# A three-strand face with a tryptophan: mutating a minibinder against an Rv3235 family protein

A tryptophan sits in a β-strand at the edge of the site studied here, with a histidine two residues before it. Around this pair, neighbouring strands present a mixed surface: valine, isoleucine and alanine offer greasy patches, arginines add positive charge, and two glutamates supply negative charge. The target is an Rv3235 family protein from Micrococcaceae, and the sequence shown may be one domain of it. The binder is a 67-residue minibinder.

Every structure described here, and every gain, loss or tie in binding, is a computed estimate and not a laboratory result. Whether any of these designs binds in reality is unknown.

Target sequence: MDRIFRRPAVTASERKTVLELSHAVSRAVFEIIAGYRSVGQLAFVMEPECVKKLRAQAILQTGGYTLQPEPGTSHGQVRSLHLWPTLSGAYECSVIVAFKHRVRAVALRIEPWHGRWQITNVEMI

Starting binder sequence: NVIVSVGSEAEQLLQLIREALSSGDKDRLSLKRIERVVENIARSNDDPEERARLQAALAEVRARIAQ

Predicted structure:
């Protein structure tokens, strides 16, 4: 039996928007944990519970202070980003970030929210 | 999938695993998250040698999780 109905394809524009958000968030999250960026800068794109969890992680690492990066401070570079659309209209993202002497990973969940995209889960690895 | 990469992705994933296994402070949940991320990415790798290397490294992660 042939299917006469097909799922709408994810648009290239939508995918690009989510990719750009995921790329920016993955870098920003590591800057937040390192104390160089306020979690408030991501609050507009993150679910409130996700903001709370990230803030708590940053406090554990920094003692709650915002630090000034020294000249030559290593900033993470995105080495690869894998983005998978889900049947619910969300995306799952895995990002590999390289630093001078180590590699880290972050997994993101991105969901549509009121005509925009919202981060609903961040798992730092 | 959309991949943004500089250099070999397999080498980056192997380094991620190597650092996680050498750390000693990774708990079981953190190792399971690493396993999930690497498995998901390795499924889209078209190079049989790279897949084999990644699966061998994943076996070490799985063994550590089982401890």
């Amino acid at each position: 039996m042939d299917r006469i109905f097909r799922r709408p394809a994810v648009t290239a524009s939508e995918r690009k928007t989510v990719l750009e958000l995921s790329h920016a968030v993955s870098r920003a999250v590591f800057e937040i944990i390192a104390g160089y960026r306020s979690v408030g800068q991501l609050a507009f794109v993150m679910e409130p519970e996700c903001v709370k969890k990230l803030r708590a992680q940053a406090i554990l690492q920094t003692g709650g202070y915002t630090l000034q990066p020294e000249p030559g401070t290593s900033h993470g570079q995105v080495r690869s980003l894998h983005l998978w659309p889900t049947l619910s209209g969300a995306y799952e993202c895995s990002v590999i970030v390289a630093f001078k002497h180590r590699v880290r990973a972050v997994a993101l969940r991105i969901e549509p929210w009121h005509g925009r995209w919202q981060i609903t889960n961040v798992e730092m690895i | 999938n959309v991949i943004v990469s500089v250099g070999s992705e397999a080498e980056q994933l192997l380094q991620l695993i190597r650092e996680a296994l050498s750390s000693g402070d990774k708990d079981r949940l953190s190792l399971k998250r690493i396993e999930r991320v690497v498995e998901n990415i390795a499924r889209s790798n078209d190079d049989p040698e790279e897949r084999a290397r990644l699966q061998a490294a994943l076996a070490e992660v799985r063994a550590r999780i089982a401890q």

The tryptophan is target W84 and the histidine is target H82. The starting binder has no confidently predicted placement on the target, so its contacts cannot be listed. It serves as the first working design. Each round mutates the working design, and a variant replaces it only if its predicted binding is better.

## 1. E19A/K26H/S44D

This round changes three polar positions of the binder. E19A, in helix 1, removes a negative charge; K26H, in a loop, replaces a flexible amine with an imidazole ring; S44D, in helix 2, adds a negative charge. What the old residues touch is unresolved, because the working design lacks a reliable pose.

The E19A/K26H/S44D variant is likely to bind the target less avidly than the working design, which therefore stays unchanged. The new residues have no dependable contacts either, so the structures do not explain the loss or say which mutation matters.

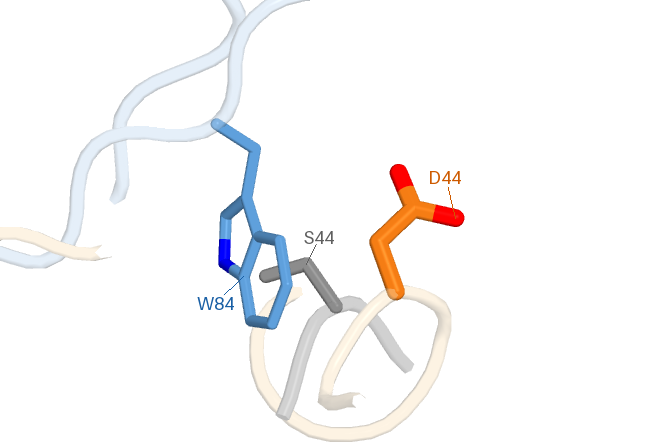
Close-up of S44D, with the old binder laid onto the new pose and target W84 drawn; the old side chain is gray, the new one orange and the target's residues blue. Only one of the repeated predictions is pictured each time, with dashes for its possible hydrogen bonds; the text counts only contacts that most of the models share.

## 2. S44T

S44T is a single mutation in helix 2 of the binder. Threonine keeps serine's hydroxyl and adds a methyl group, so the position stays polar but gains a little greasy surface. The contacts of S44 remain unresolved.

Introduced into this binder, S44T is predicted to be a setback for binding. The starting sequence is kept. T44 has no trustworthy contacts in this variant, and the reason for the loss stays open.

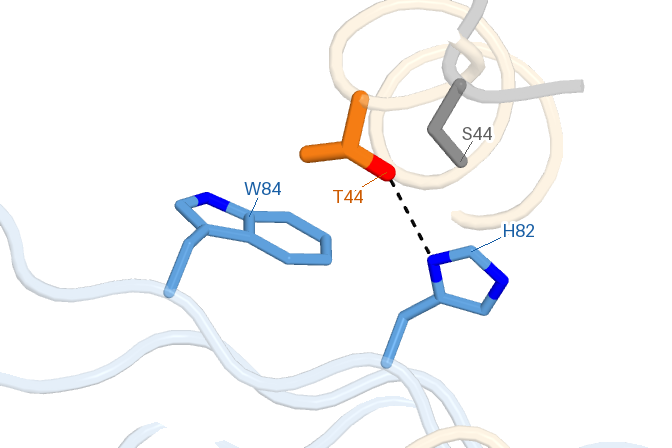
Close-up of S44T, with target H82 and W84 drawn.

## 3. Q15A/E19D/R33K

Two mutations fall in helix 1 of the binder: Q15A trims a polar side chain to a methyl group, and E19D shortens an acid while keeping its charge. The third, R33K in helix 2, exchanges one positive side chain for another. None of the old residues has a contact that can be stated with confidence.

With Q15A/E19D/R33K in place, predicted binding falls, and the starting sequence again remains the working design. No reliable interface appears, so the loss cannot be assigned to any one of the three.

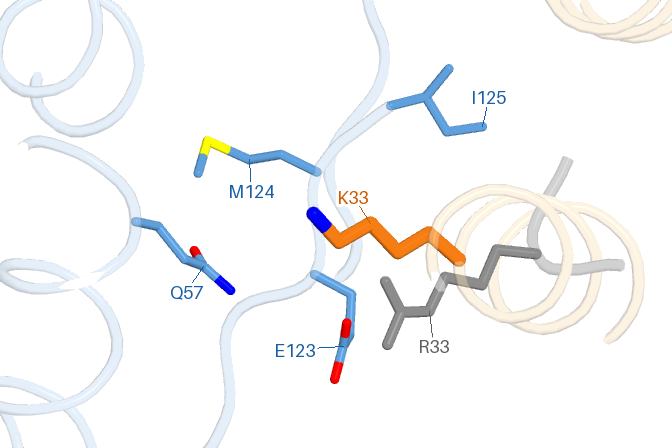
Close-up of R33K, with target Q57, E123, M124 and I125 drawn.

## 4. S5T/V6E

Both mutations lie in the loop near the start of the binder. S5T is a conservative change that adds a methyl group, while V6E replaces a greasy side chain with a negatively charged one. The old contacts are still undefined.

Status of S5T/V6E: predicted affinity diminished versus the working design, which is carried forward without change. The new residues have no well-defined partners. Putting a charge where valine was is the more drastic of the two changes, but the contacts do not show whether it is responsible.

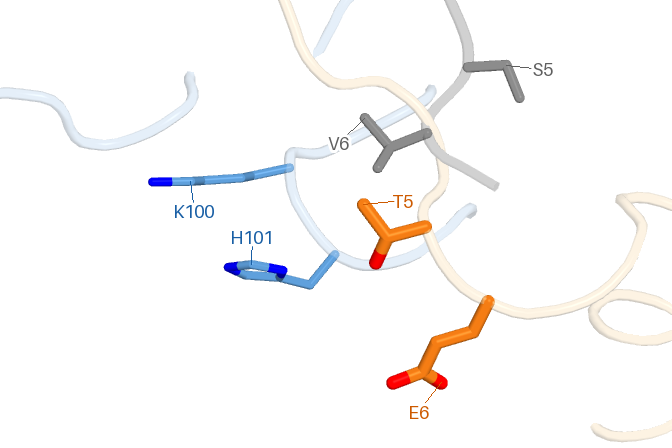
Close-up of V6E and S5T, with the old binder laid onto the new pose and target K100 and H101 drawn.

## 5. L13V/E19D/S44T

This round joins two mutations already seen in other settings, E19D and S44T, with a new one, L13V. L13V trims a greasy side chain in helix 1, E19D shortens an acid in the same helix, and S44T adds a methyl group in helix 2. The working design still offers no clear contacts for the old residues.

The L13V/E19D/S44T variant, set against the working design, is predicted to be a far stronger binder of the target. It becomes the new working design, and its pose is now defined well enough to read. T44 hydrogen-bonds to target H82 and packs against H82 and W84. V13 lightly contacts target I96, and D19 makes slight contact with R102 and V103.

Threonine's mix of hydroxyl and methyl plausibly suits the histidine–tryptophan pair. Yet S44T alone was predicted to be worse, so the gain belongs to the combination.

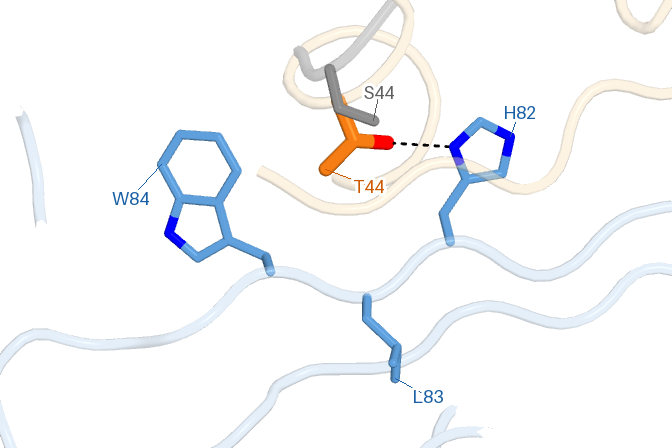
Close-up of S44T, with the old binder laid onto the new pose and target H82, L83 and W84 drawn.

## 6. R33M/V37H/N40K

All three mutations are in helix 2 of the binder. R33 and V37 both pack on target I125, and N40 hydrogen-bonds to and packs on target S94. R33M removes a positive charge, V37H puts a polar ring in place of a compact greasy side chain, and N40K introduces a long, charged one.

The R33M/V37H/N40K variant is likely to bind the target far less avidly than the working design, so R33, V37 and N40 stay. The mutated helix has no confidently placed contacts. Together the mutations may disturb both the greasy contact at I125 and the polar one at S94, but their separate effects are unknown.

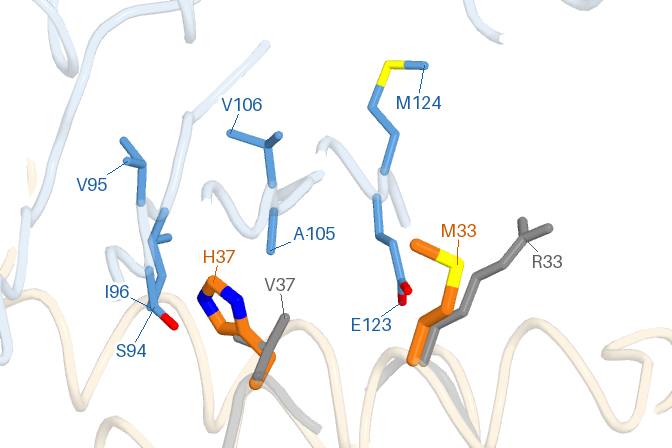
Close-up of V37H and R33M, with the variant laid onto the earlier design's pose and target S94, V95, I96, A105, V106, E123 and M124 drawn.

## 7. N1D/Q12Y/L16Q

N1, in the loop at the start of the binder, has no lasting contact with the target. In helix 1, Q12 lightly meets target R79, I96 and V103, while L16 packs on V103, R104 and A105. N1D adds a negative charge, Q12Y a large aromatic ring, and L16Q a polar amide in place of a greasy side chain.

Introduced into this binder, N1D/Q12Y/L16Q is predicted to be a large setback for binding. The mutations are not retained, and the variant has no reliable pose. One likely contributor is L16Q, since an amide is a poorer partner than leucine for V103 and A105, though this round does not isolate it.

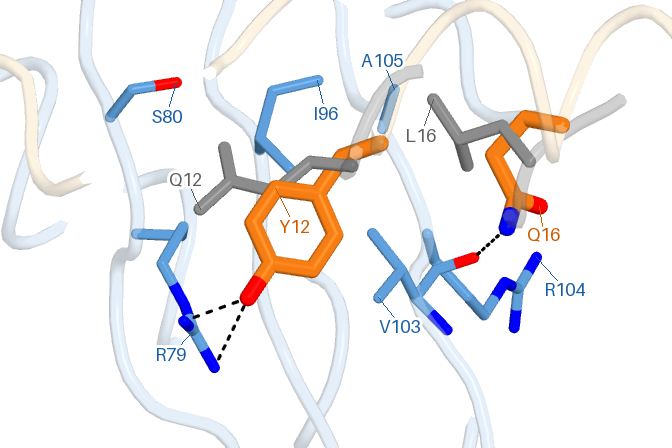
Close-up of Q12Y and L16Q, with target R79, S80, I96, V103, R104 and A105 drawn.

## 8. E9R/Q12K/D19E

This round alters three helix 1 positions of the binder. E9 hydrogen-bonds to target S80 and H82 and packs on H82. Q12 has light contact with R79, I96 and V103, and D19 with R102 and V103. E9R reverses a charge, Q12K adds a positive one, and D19E restores the longer acid of the starting sequence.

With E9R/Q12K/D19E in place, predicted binding falls sharply. E9, Q12 and D19 are kept, and no dependable contacts can be described for their replacements. Added positive charge may sit badly near target R79, but the three mutations cannot be separated here.

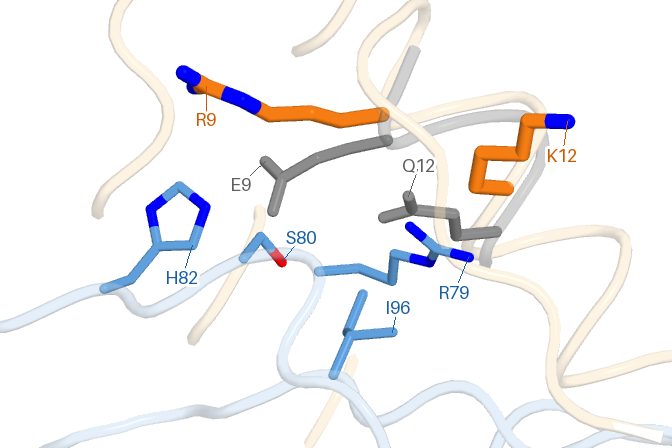
Close-up of E9R and Q12K, with the variant laid onto the earlier design's pose and target R79, S80, H82 and I96 drawn.

## 9. L16A

L16A tests one helix 1 position by itself. L16 packs on target V103, R104 and A105; alanine keeps the greasy character but removes most of the side chain's bulk.

Status of L16A: predicted affinity greatly diminished versus the working design, so leucine stays. The variant has no confident placement. Because this is the only mutation, the predicted loss can be assigned to it. Alanine is probably too small to fill the space leucine occupies against the strand.

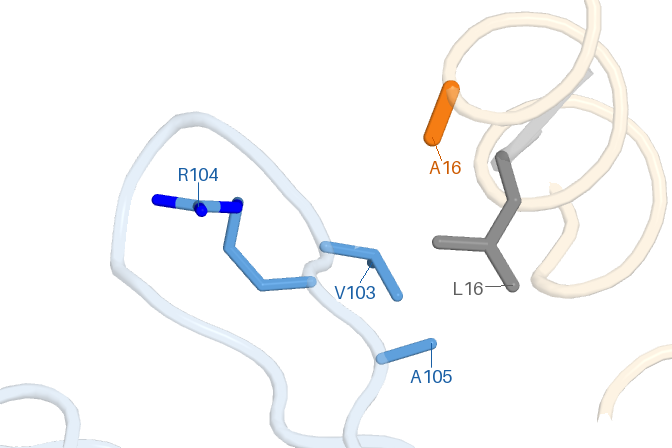
Close-up of L16A, with target V103, R104 and A105 drawn.

## 10. N1L/Q15R/N45F

N1 in the first loop and Q15 in helix 1 have no lasting target contact in the working design, and N45, in the loop after helix 2, only grazes target H82. N1L adds a greasy side chain, Q15R a long positive one, and N45F a large aromatic ring.

The N1L/Q15R/N45F variant, set against the working design, is predicted to be a much weaker binder of the target. The previous sequence is retained. No new contacts are defined, and the slight role of the old residues does not explain so large a drop.

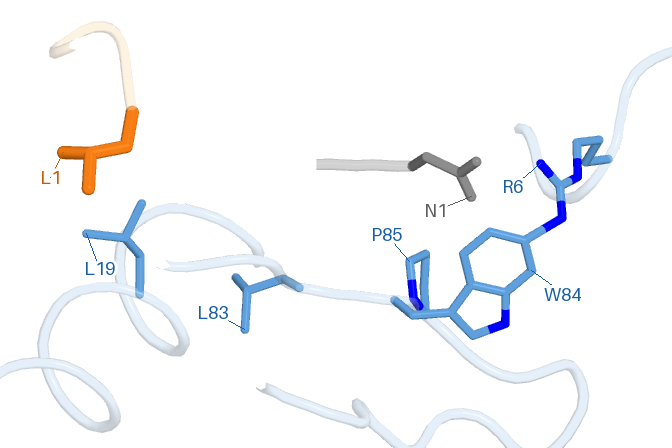
Close-up of N1L, with the variant laid onto the earlier design's pose and target R6, L19, L83, W84 and P85 drawn.

## 11. N1S/N45M

The same two loop positions change again, this time to S1, which is small and polar, and M45, which is flexible and greasy. As before, N1 has no lasting target contact and N45 only grazes target H82.

The N1S/N45M variant is likely to bind the target more avidly than the working design, and both mutations are carried forward. Their own contacts hardly change: S1 remains without a partner and M45 still only brushes H82. The differences lie in helix 2, where R36 now packs on target A107, the backbone of V37 hydrogen-bonds to S94, and N40 packs on E92 instead of S94. The gain may come from this small resettling of the helix, but how the loop mutations cause it is unclear.

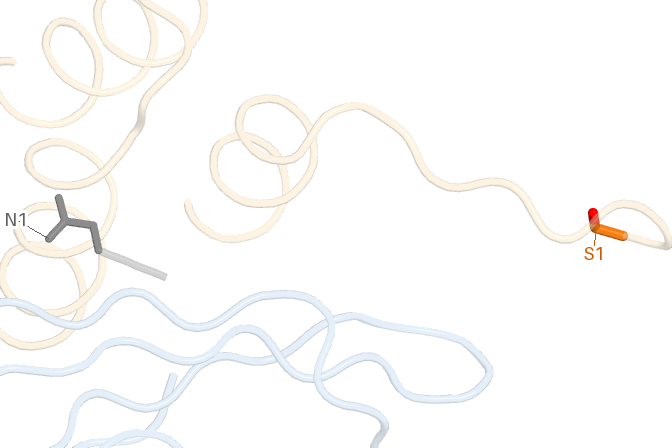
Close-up of N1S, with the old binder laid onto the new pose; no target residue is close enough to be drawn.

## 12. N40F

N40, in helix 2 of the binder, packs on target E92 and hydrogen-bonds to S94. N40F replaces its compact amide with a large aromatic ring that cannot make a side-chain hydrogen bond of that kind.

Introduced into this binder, N40F is predicted to be a severe setback for binding, and N40 is kept. The variant's contacts cannot be read with confidence. Since nothing else changes, the loss follows from this mutation; phenylalanine is likely too bulky, or too greasy, beside E92 and S94.

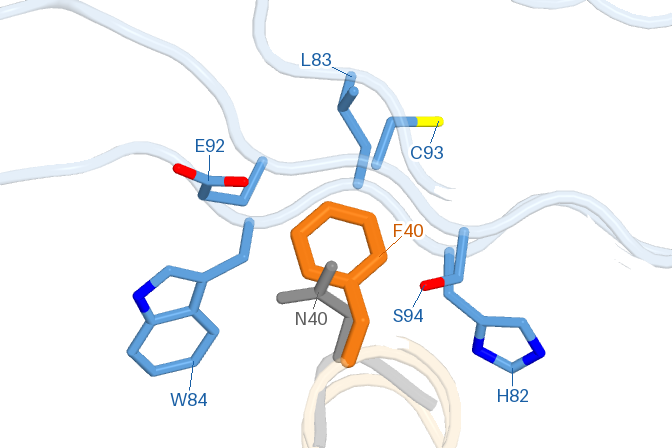
Close-up of N40F, with the variant laid onto the earlier design's pose and target H82, L83, W84, E92, C93 and S94 drawn.

## 13. I3V/N40F

N40F returns, now with I3V in the first loop. I3 has no lasting target contact, and valine is a slightly smaller greasy side chain. N40 still packs on target E92 and hydrogen-bonds to S94.

With I3V/N40F in place, predicted binding falls far below that of the working design, which is again left as it was. Neither new residue has a reliable contact. N40F alone was already very unfavorable in the predictions, and I3V does not rescue it; the effect of I3V by itself remains unknown.

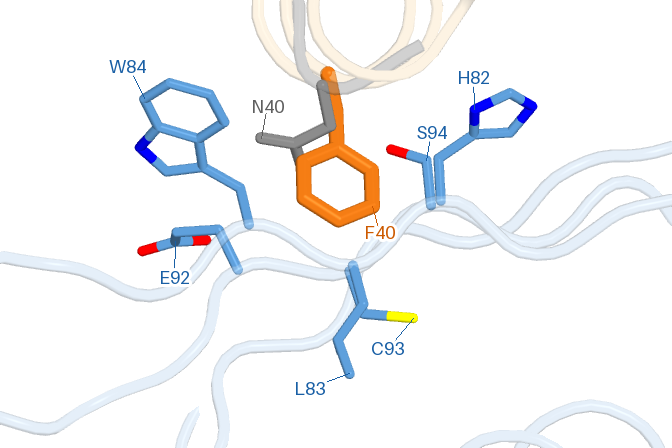
Close-up of N40F, with the variant laid onto the earlier design's pose and target H82, L83, W84, E92, C93 and S94 drawn.

## 14. N40T

Position 40 now receives threonine, which is small and branched and carries both a hydroxyl and a methyl group. The asparagine it replaces packs on target E92 and hydrogen-bonds to S94.

Status of N40T: predicted affinity improved over the working design, and T40 is carried forward. T40 packs on target H82, C93 and S94, while the old hydrogen bond to S94 and the contact with E92 are gone. The compact, partly greasy side chain probably fits this spot well enough to outweigh the lost polar contact.

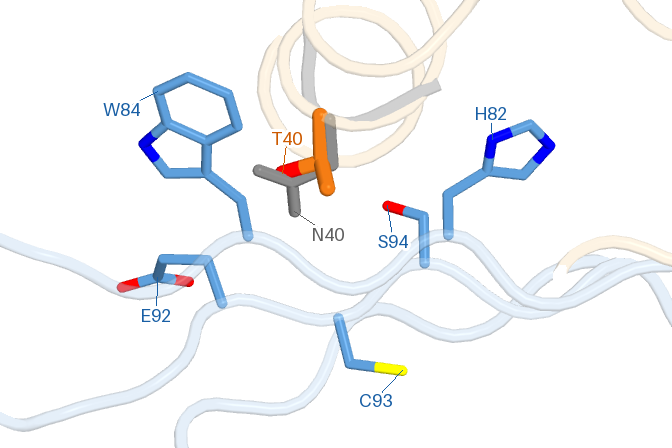
Close-up of N40T, with target H82, W84, E92, C93 and S94 drawn.

## 15. I3V/Q12L/R33K

I3, in the first loop, has no lasting target contact. Q12, in helix 1, hydrogen-bonds to target R79. R33, in helix 2, packs on E123 and I125 and forms a salt bridge with E123. I3V trims a greasy side chain, Q12L replaces an amide with a greasy one, and R33K preserves the positive charge.

The I3V/Q12L/R33K variant, set against the working design, is predicted to be a stronger binder of the target, and all three mutations are kept. V3 gains slight contact with S80, L81 and H82. L12 packs on R79, I96 and V103, and K33 repeats the contacts of R33. Nearby, Q15 now packs on V103, L16 on I96 and D19 on R102. Leucine's greasy surface against I96 and V103 is a plausible source of the gain, although the three mutations are not tested separately.

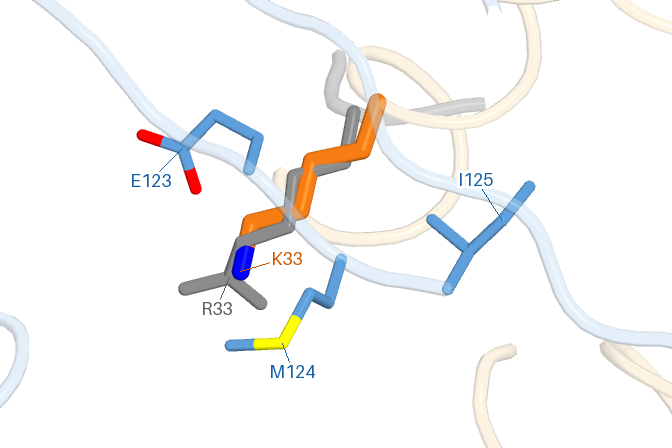
Close-up of R33K, with target E123, M124 and I125 drawn.

## 16. S5T/L21F/T40F

S5, in the first loop, lightly touches target R79 and S80. L21, in helix 1, has no lasting target contact, and T40, in helix 2, packs on H82, C93 and S94. S5T adds a methyl group, while L21F and T40F both introduce aromatic rings.

The S5T/L21F/T40F variant is likely to bind the target far less avidly than the working design, so S5, L21 and T40 remain. Here the contacts can be read. F40 packs on H82, W84, E92, C93 and S94, T5 also grazes H82, and F21 touches nothing. The backbones of V2, V4 and V6 pair with those of L83, L81 and R79. In exchange, S23 loses its hydrogen bond to R102, and R36 loses its salt bridge with E92 and its packing on A107. The large ring at position 40 may crowd out R36, so its wider contact does not pay.

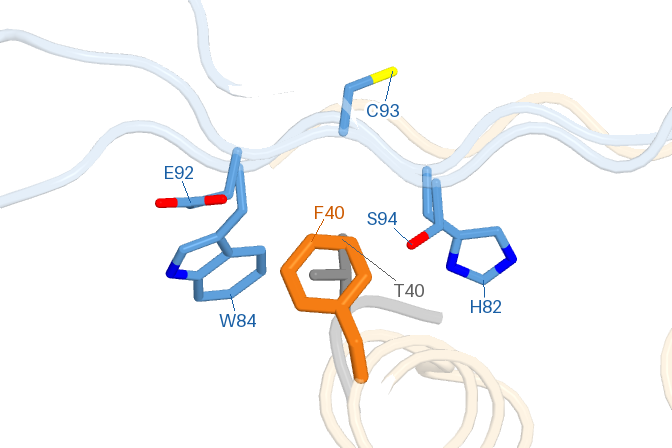
Close-up of T40F, with target H82, W84, E92, C93 and S94 drawn.

## 17. E9S

E9, in helix 1 of the binder, hydrogen-bonds to target S80 and H82 and packs on H82. E9S replaces this charged side chain with a short, neutral one.

Introduced into this binder, E9S is predicted to be a setback for binding, and E9 is retained. S9 has no lasting target contact. V2 now packs on target R15, but L16 no longer packs on I96. Serine is probably too short to replace glutamate's contacts with S80 and H82.

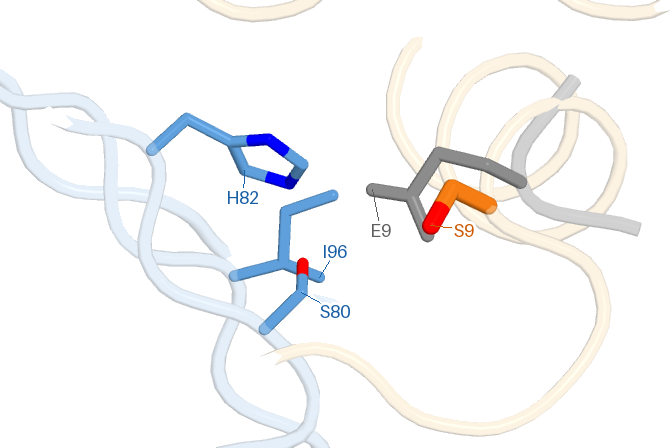
Close-up of E9S, with target S80, H82 and I96 drawn.

## The final design

The best design overall is the one produced by I3V/Q12L/R33K, built on the earlier accepted mutations. It is predicted to bind far better than the starting binder, and its modelled interface is confident.

Final binder sequence: SVVVSVGSEAELVLQLIRDALSSGDKDRLSLKKIERVVETIARTMDDPEERARLQAALAEVRARIAQ

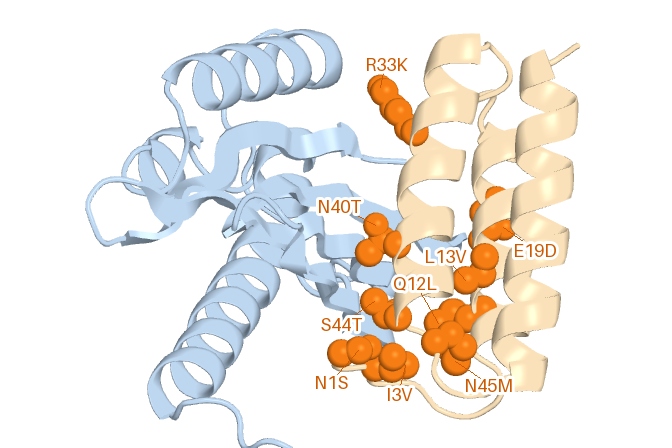
The whole final complex, with the target in pale blue, the binder in pale orange, and the side chains that differ from the start shown as orange spheres.

## What this target wants from a binder

The predictions favor a greasy ridge on helix 1. L16 is its clearest anchor, packing on target I96, V103, R104, A105 and I125; shortening it to alanine is strongly unfavorable, and glutamine fares badly in a combination. L12 extends the ridge over R79, I96 and V103, though its benefit is seen only alongside other mutations.

At the edges of that ridge, polar and charged side chains are favored. E9 suits S80 and H82, and both serine alone and arginine in a combination are predicted to be worse. D19 sits well by R102 and V103, but its own contribution is not isolated.

On helix 2, the predictions favor a positive charge at position 33 facing E123. Lysine and arginine make the same contacts there, while methionine appears only in a losing combination. R36 answers E92 with a salt bridge and also reaches A107 and N121. V37 packs on A105 and I125 as its backbone hydrogen-bonds to S94.

Position 40 calls for a compact side chain. Threonine is favored over asparagine, while phenylalanine is strongly unfavorable in every setting tried, even when it touches more of the target. T44 suits H82 and W84 in the final design, but its value depends on context, since the same mutation alone did not help the starting binder.

The main things to avoid are a bulky ring at position 40, a shortened or polar side chain at position 16, and loss of the acid at position 9. More contact is not enough if it costs well-placed charge pairs nearby.